# Substitutions in a minibinder against an Arachidicoccus glyoxalase superfamily enzyme

The starting design was a helical minibinder of 88 residues, modelled with its first and third helices lying against a glyoxalase superfamily enzyme from Arachidicoccus, possibly a 3-demethylubiquinone-9 3-methyltransferase.

Target sequence: MQHSAICLWFDGNAEQAISYYSEVIKNVKIISTFYTKTAPPRQGSEVPLTINFEMAGISYMALNGGPAFSFSPAISIMLLCDTQQEIDQAWDHLSKNGKTMQCGWLTDQFGIAWQIVPAKFNEWILSAEPGKSDRVMQAMMQMVKLDAKTLEQA

Starting design: SKADSERKRRILSSLESILRKVLDKAEKSPDSEDPKLQAFMSAIRLLLKQIKRMKKDIENVSDEEILQIVFAGFNVIFLILEEFGISQ

Modelled complex:
Amino acid sequence: MQHSAICLWFDGNAEQAISYYSEVIKNVKIISTFYTKTAPPRQGSEVPLTINFEMAGISYMALNGGPAFSFSPAISIMLLCDTQQEIDQAWDHLSKNGKTMQCGWLTDQFGIAWQIVPAKFNEWILSAEPGKSDRVMQAMMQMVKLDAKTLEQA
Amino acid sequence: SKADSERKRRILSSLESILRKVLDKAEKSPDSEDPKLQAFMSAIRLLLKQIKRMKKDIENVSDEEILQIVFAGFNVIFLILEEFGISQ
């Protein structure tokens, strides 16, 4: 069996980013932290080189690689939310000091692209009700933050 | 089943309609010669071709494949909207 993780290149602010995400996303867990040239830091006075973490069921390595790279929307994290409260909290938090886009997309202050989507979206798209899928697609195209009730009732 | 196939065809036709409208607007855009917009238009044309193939073989199309093409379509549509302001 193979295992994978997504490596995210940060400009020295990986710890801040993970802490920021954990304020709104459940199941964020630091797995391990690696520092260069050092005995373990006592109070976090050193910036880690890498942090292995899990977030919402996916494994990541955050690399404090410096300013050479920036994120693009060619990669995005799709966050599936069970409730409108989860959508609202994630949307408001992650888009602060970032950029809101359309159809549930945003770019956060660290440059990572997110899609904040109702977990039941697949069920509405696959509905046997004639016209339902079309109405859901049309409604979503008119939204910035997704409204689960509006999509369900479309 | 016949009802199941008809459901899948309706979903694919709805996505096809949206993609064709976006493609038409992109082709008429002042930015239509921009290489990035050209690349997005090519991606839409590939999706439309795939939808046509799926409709011809609908009995062998799974719900997962339906969801995959829907998400692929919306990601292309979103990036066109974000980069060029083009919508249906």

Binder helix 1 laid I11, S14, L15 and I18 along a largely hydrophobic surface formed by target I125, L126, D134, M137 and M141. Helix 3 shared that surface through L67, V70 and F74, then reached the target strands carrying K99, M101, Q102 and W105.

All structures were computed, and each change in binding reflects how a prediction rated that variant's interface, with nothing measured. Each design was made from the best one so far, called the parent.

## The target's helical face

The first design carried R7F. In the parent, binder R7 hydrogen bonded to the backbone of target L126 and rested against S127 and A128. The variant was predicted to bind far worse, and it could not be placed reliably on the target. A phenyl ring cannot donate that hydrogen bond, so the substitution may have removed an anchor for helix 1.

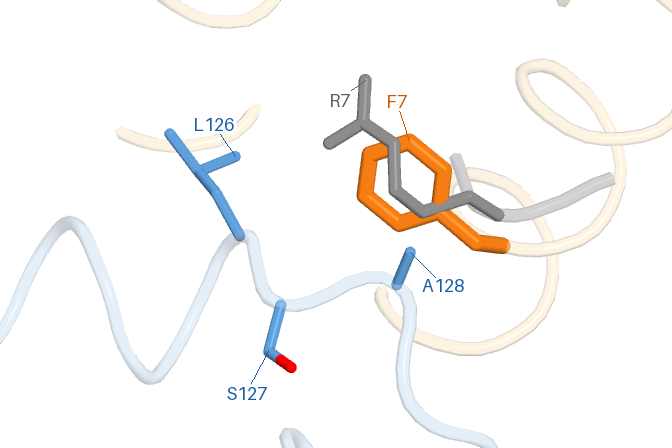
R7F beside target L126, S127 and A128, with the old side chain in gray, the new one in orange and target residues in blue. Here and below, any dashes link polar atoms that lie close in one sampled model; the text goes by what most predictions agree on, which may be fewer bonds.

S14W and F74L were tried together. Binder S14 had touched target D134 and M137, while binder F74 lay against target M137, M140 and M141. This design came out far behind in the prediction, with no dependable binding arrangement. Tryptophan may have crowded the target helix, or leucine may have covered the methionines poorly, but the two effects could not be separated.

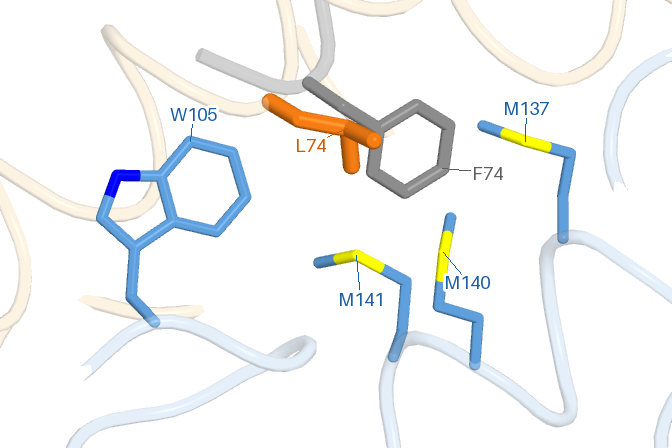
F74L with target W105, M137, M140 and M141.

## Helix 3 along the target's sheet

The next design combined F71H and L79H. Binder F71 had contacted target M78 and F121, and binder L79 had contacted target P73. The pair was predicted to bind better and became the parent. H71 kept target F121, gave up M78 and formed a hydrogen bond to N122. H79 stayed on target P73, while binder V70 lost contact with target M137. Histidine offers both a flat ring and polar nitrogens, which plausibly suited a site between a phenylalanine and an asparagine, although neither substitution was tested alone.

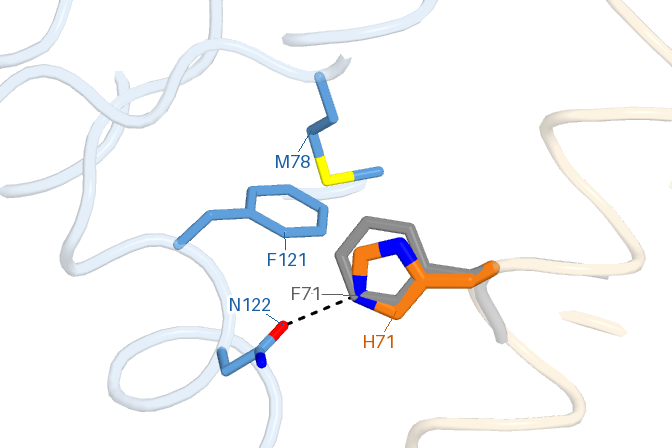
F71H with target M78, F121 and N122.

L81M changed a binder leucine that leaned on target Q102. The substitution was predicted to stabilize the complex and was carried forward. M81 still met target Q102, and binder Q88 gained a hydrogen bond to target Q138. The flexible, unbranched methionine may have let the end of the binder settle more favorably.

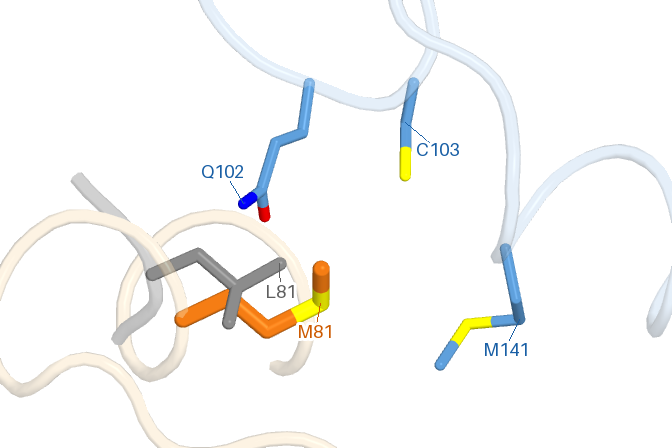
L81M near target Q102, C103 and M141.

H79F replaced the binder histidine that now touched target P73 and W105. The prediction was essentially unchanged, and H79 stayed. Phenylalanine met the same two residues, suggesting that the polar atoms of histidine were not essential here.

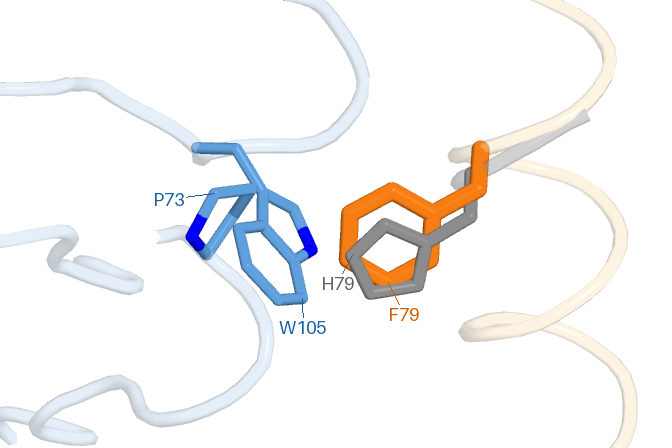
H79F against target P73 and W105.

## The patch around target I125 and M137

F74Y added a hydroxyl to the binder ring that, in this parent, lay on target M137 and M141. The design came out behind in the prediction and was dropped. Y74 touched target M140 instead, and the hydrogen bond that binder S14 had by then formed to target D134 disappeared. Accommodating a polar group among the methionines probably displaced the ring.

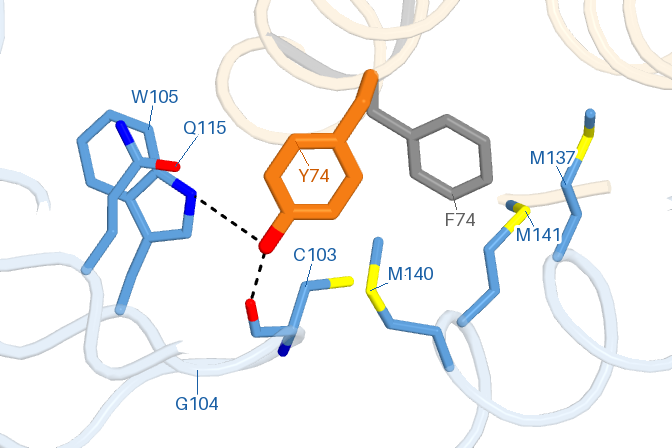
F74Y among target residues including W105, Q115, M137, M140 and M141.

V70L lengthened a binder side chain that contacted target I125 and, once again in this parent, M137. Predicted binding was worse, so valine remained. L70 kept both partners, but binder I11 and L67 lost target I125, and binder L15 lost target M137. The extra carbon seemed to act as a wedge, holding its neighbors off the surface.

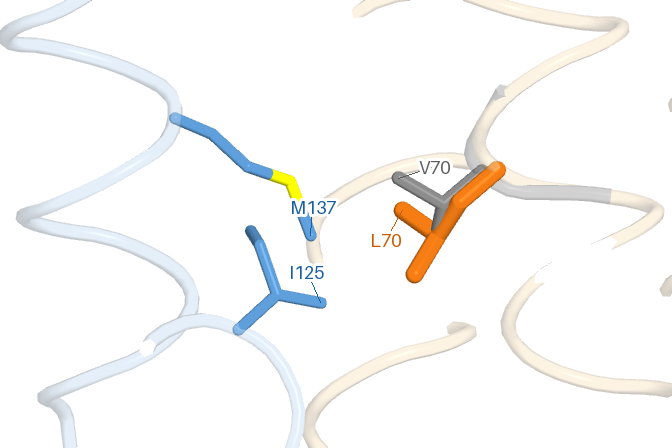
V70L with target I125 and M137.

S14Y replaced the binder serine that hydrogen bonded to target D134 and sat against both D134 and M137. It was predicted to destabilize the complex greatly and was not kept. Tyrosine touched both residues without the hydrogen bond. Along helix 1, binder R7, R10 and I11 lost target S127, P130 and I125, respectively. A large ring in a space suited to serine probably pushed the helix away.

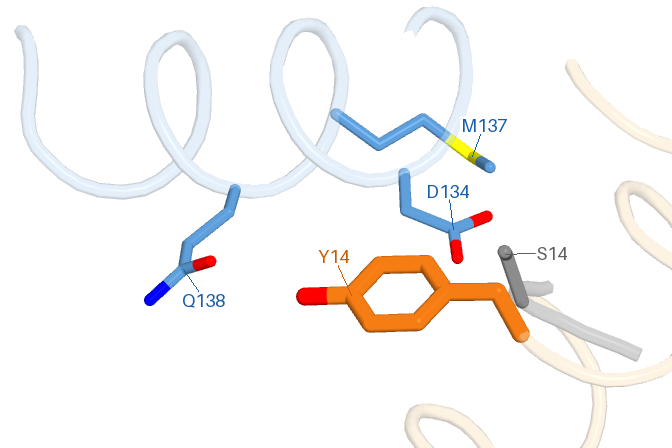
S14Y beside target D134, M137 and Q138.

I11E put a carboxylate where the binder isoleucine had met target I125, L126 and S133. The design fell far behind the parent in the prediction. E11 retained only target S133, binder R7 came away from target S127 and A128, and binder V70 lost target I125. The likely cost was placing a charge against hydrophobic side chains that could not compensate for its lost water.

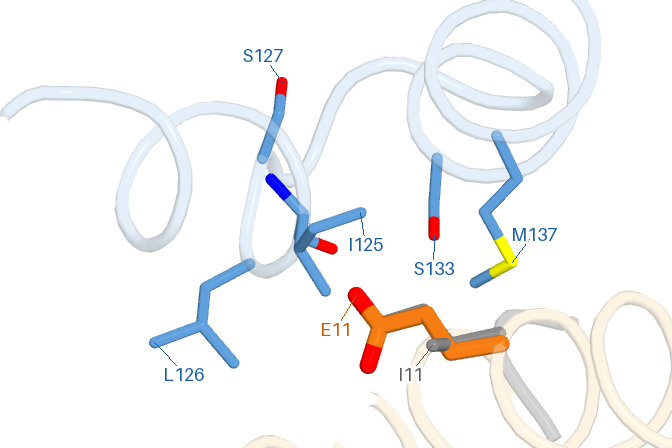
I11E with target I125, L126, S127, S133 and M137.

S14H was another substitution at the binder serine that bonded to target D134 and touched M137. This variant was predicted to bind worse, and serine was retained. H14 still contacted target D134 but had neither the hydrogen bond nor the M137 contact. As with tyrosine, a polar ring appeared to be a poor stand-in for a small hydroxyl side chain.

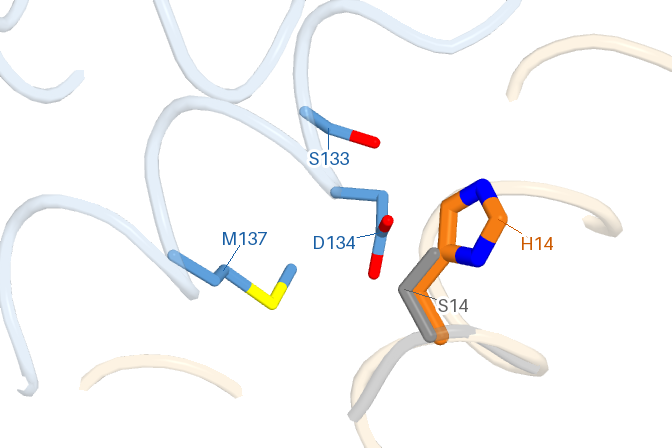
S14H beside target S133, D134 and M137.

L67F altered the binder leucine nestled among target N122, I125 and L126. Predicted binding became much worse, leaving the parent in place. F67 reached only target N122, while binder R7 and R10 lost target S127 and P130, respectively. The rigid ring apparently could not follow the surface that leucine fitted, and the disturbance spread to helix 1.

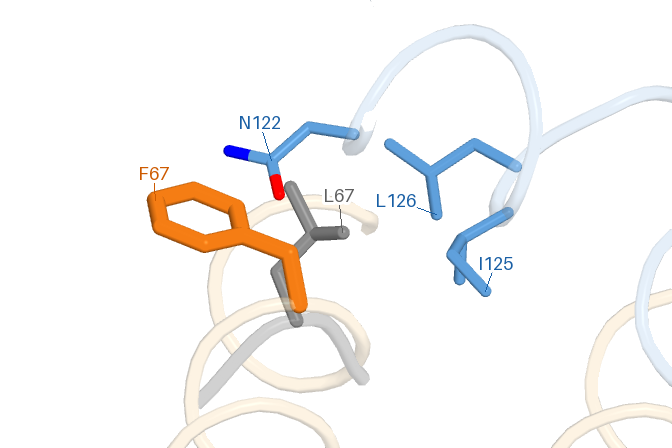
L67F with target N122, I125 and L126.

## The rim and the strands around target M101 and W105

R10H and E82R were introduced together at opposite ends of the interface. Binder R10 had touched target P130, and binder E82 had formed a salt bridge with target K99 while resting on M101. The design finished about level with the parent in the prediction, and neither substitution was kept. H10 had no persistent target contact, and R82 lay against target P73 and M101 without the salt bridge. Either the lost interactions mattered little or opposing effects cancelled.

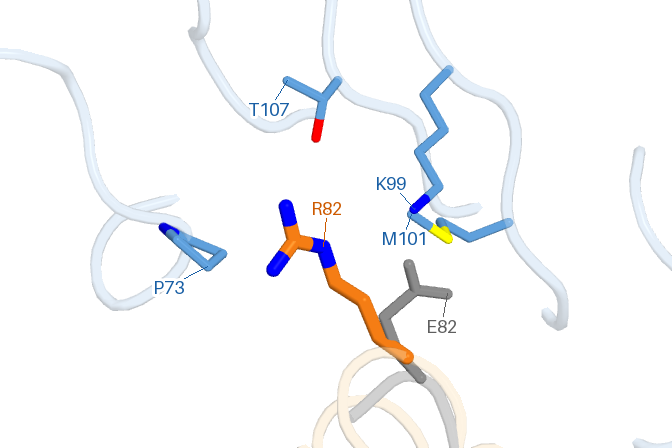
E82R with target P73, K99, M101 and T107.

F78L removed a binder ring that lay on target M101 and W105. Predicted binding hardly moved, and the parent was retained. L78 kept target W105 and exchanged M101 for Q102, suggesting that this position did not need an aromatic side chain.

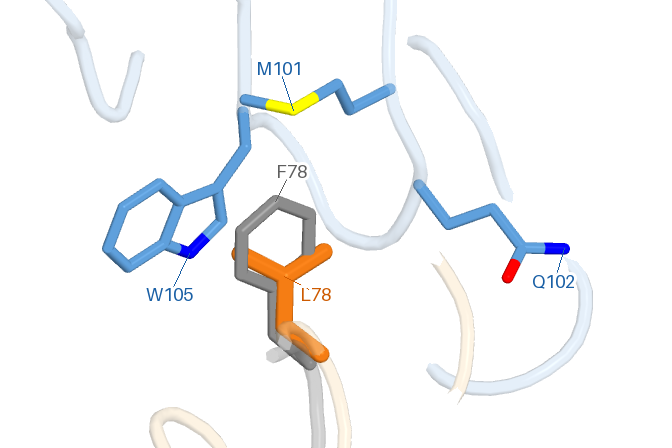
F78L beside target M101, Q102 and W105.

E82V took the charge from the binder residue that paired with target K99 and touched M101. It was predicted to leave the complex about as stable as before and was not adopted. Valine kept only the contact with target M101. The salt bridge therefore seemed to contribute little, as is common for charge pairs exposed to water.

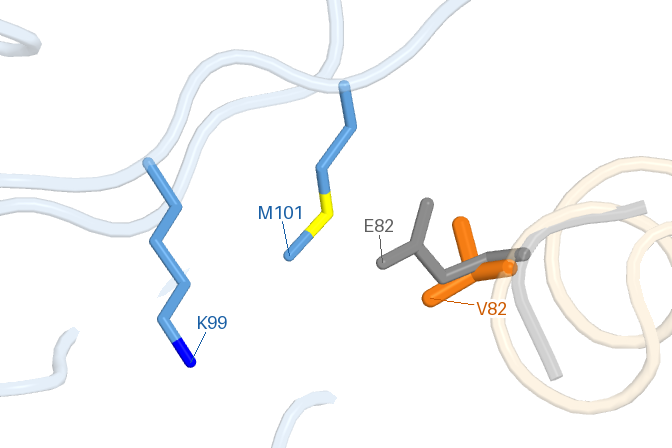
E82V with target K99 and M101.

F78P placed proline in helix 3, replacing the binder phenylalanine on target M101 and W105. The design came out ahead in the prediction and became the parent. P78 touched target C103 and W105. Binder F74 gained a contact with target C103 and a backbone hydrogen bond to target W105, and binder V70 reached target F121, although binder R7 lost target S127.

Proline usually disrupts helices because it lacks the amide hydrogen that bonds to the carbonyl four residues earlier. Here that may have freed the carbonyl of binder F74 to accept a bond from target W105. Leucine could not have done this, which would fit its neutral result.

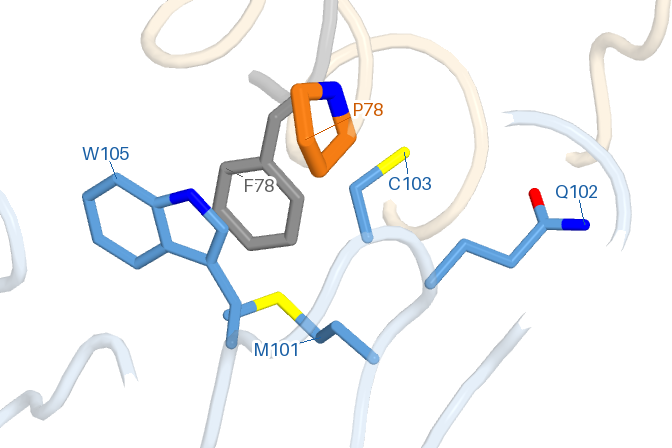
F78P with target M101, Q102, C103 and W105.

## The whole interface

The best design carried F71H, F78P, L79H and L81M. It was predicted to bind far better than the starting design, and its interface was modelled with confidence.

Final design: SKADSERKRRILSSLESILRKVLDKAEKSPDSEDPKLQAFMSAIRLLLKQIKRMKKDIENVSDEEILQIVHAGFNVIPHIMEEFGISQ

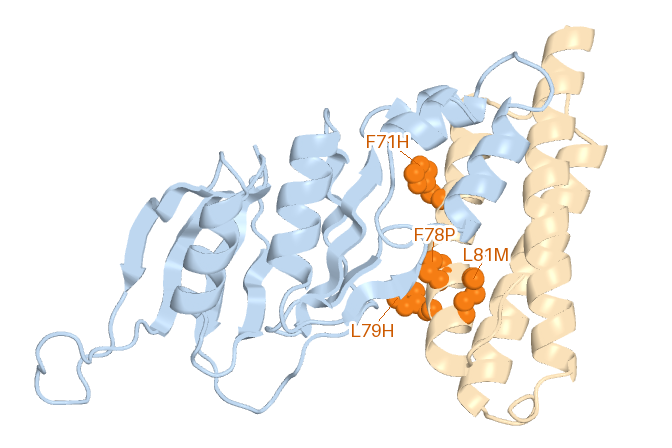
The final complex, with the target in pale blue, the binder in pale orange and side chains that differ from the start as orange spheres.

The predictions favored a closely fitted hydrophobic core, with binder I11, L67 and V70 around target I125 and binder F74 against target M137, M140 and M141. Beside that core they favored arginine at binder position 7, bonded to the backbone of target L126, and a small serine at 14, bonded to target D134.

Along binder helix 3, they favored histidines at 71 and 79, introduced as a pair, together with proline at 78 beside target W105 and methionine at 81. Binder position 79 also accepted phenylalanine, and 82 did not need its salt bridge. The changes to avoid in the binder, as modelled, were phenylalanine at 7, a negative charge at 11, rings at 14, extra bulk at 67 or 70, and a hydroxyl on the ring at 74.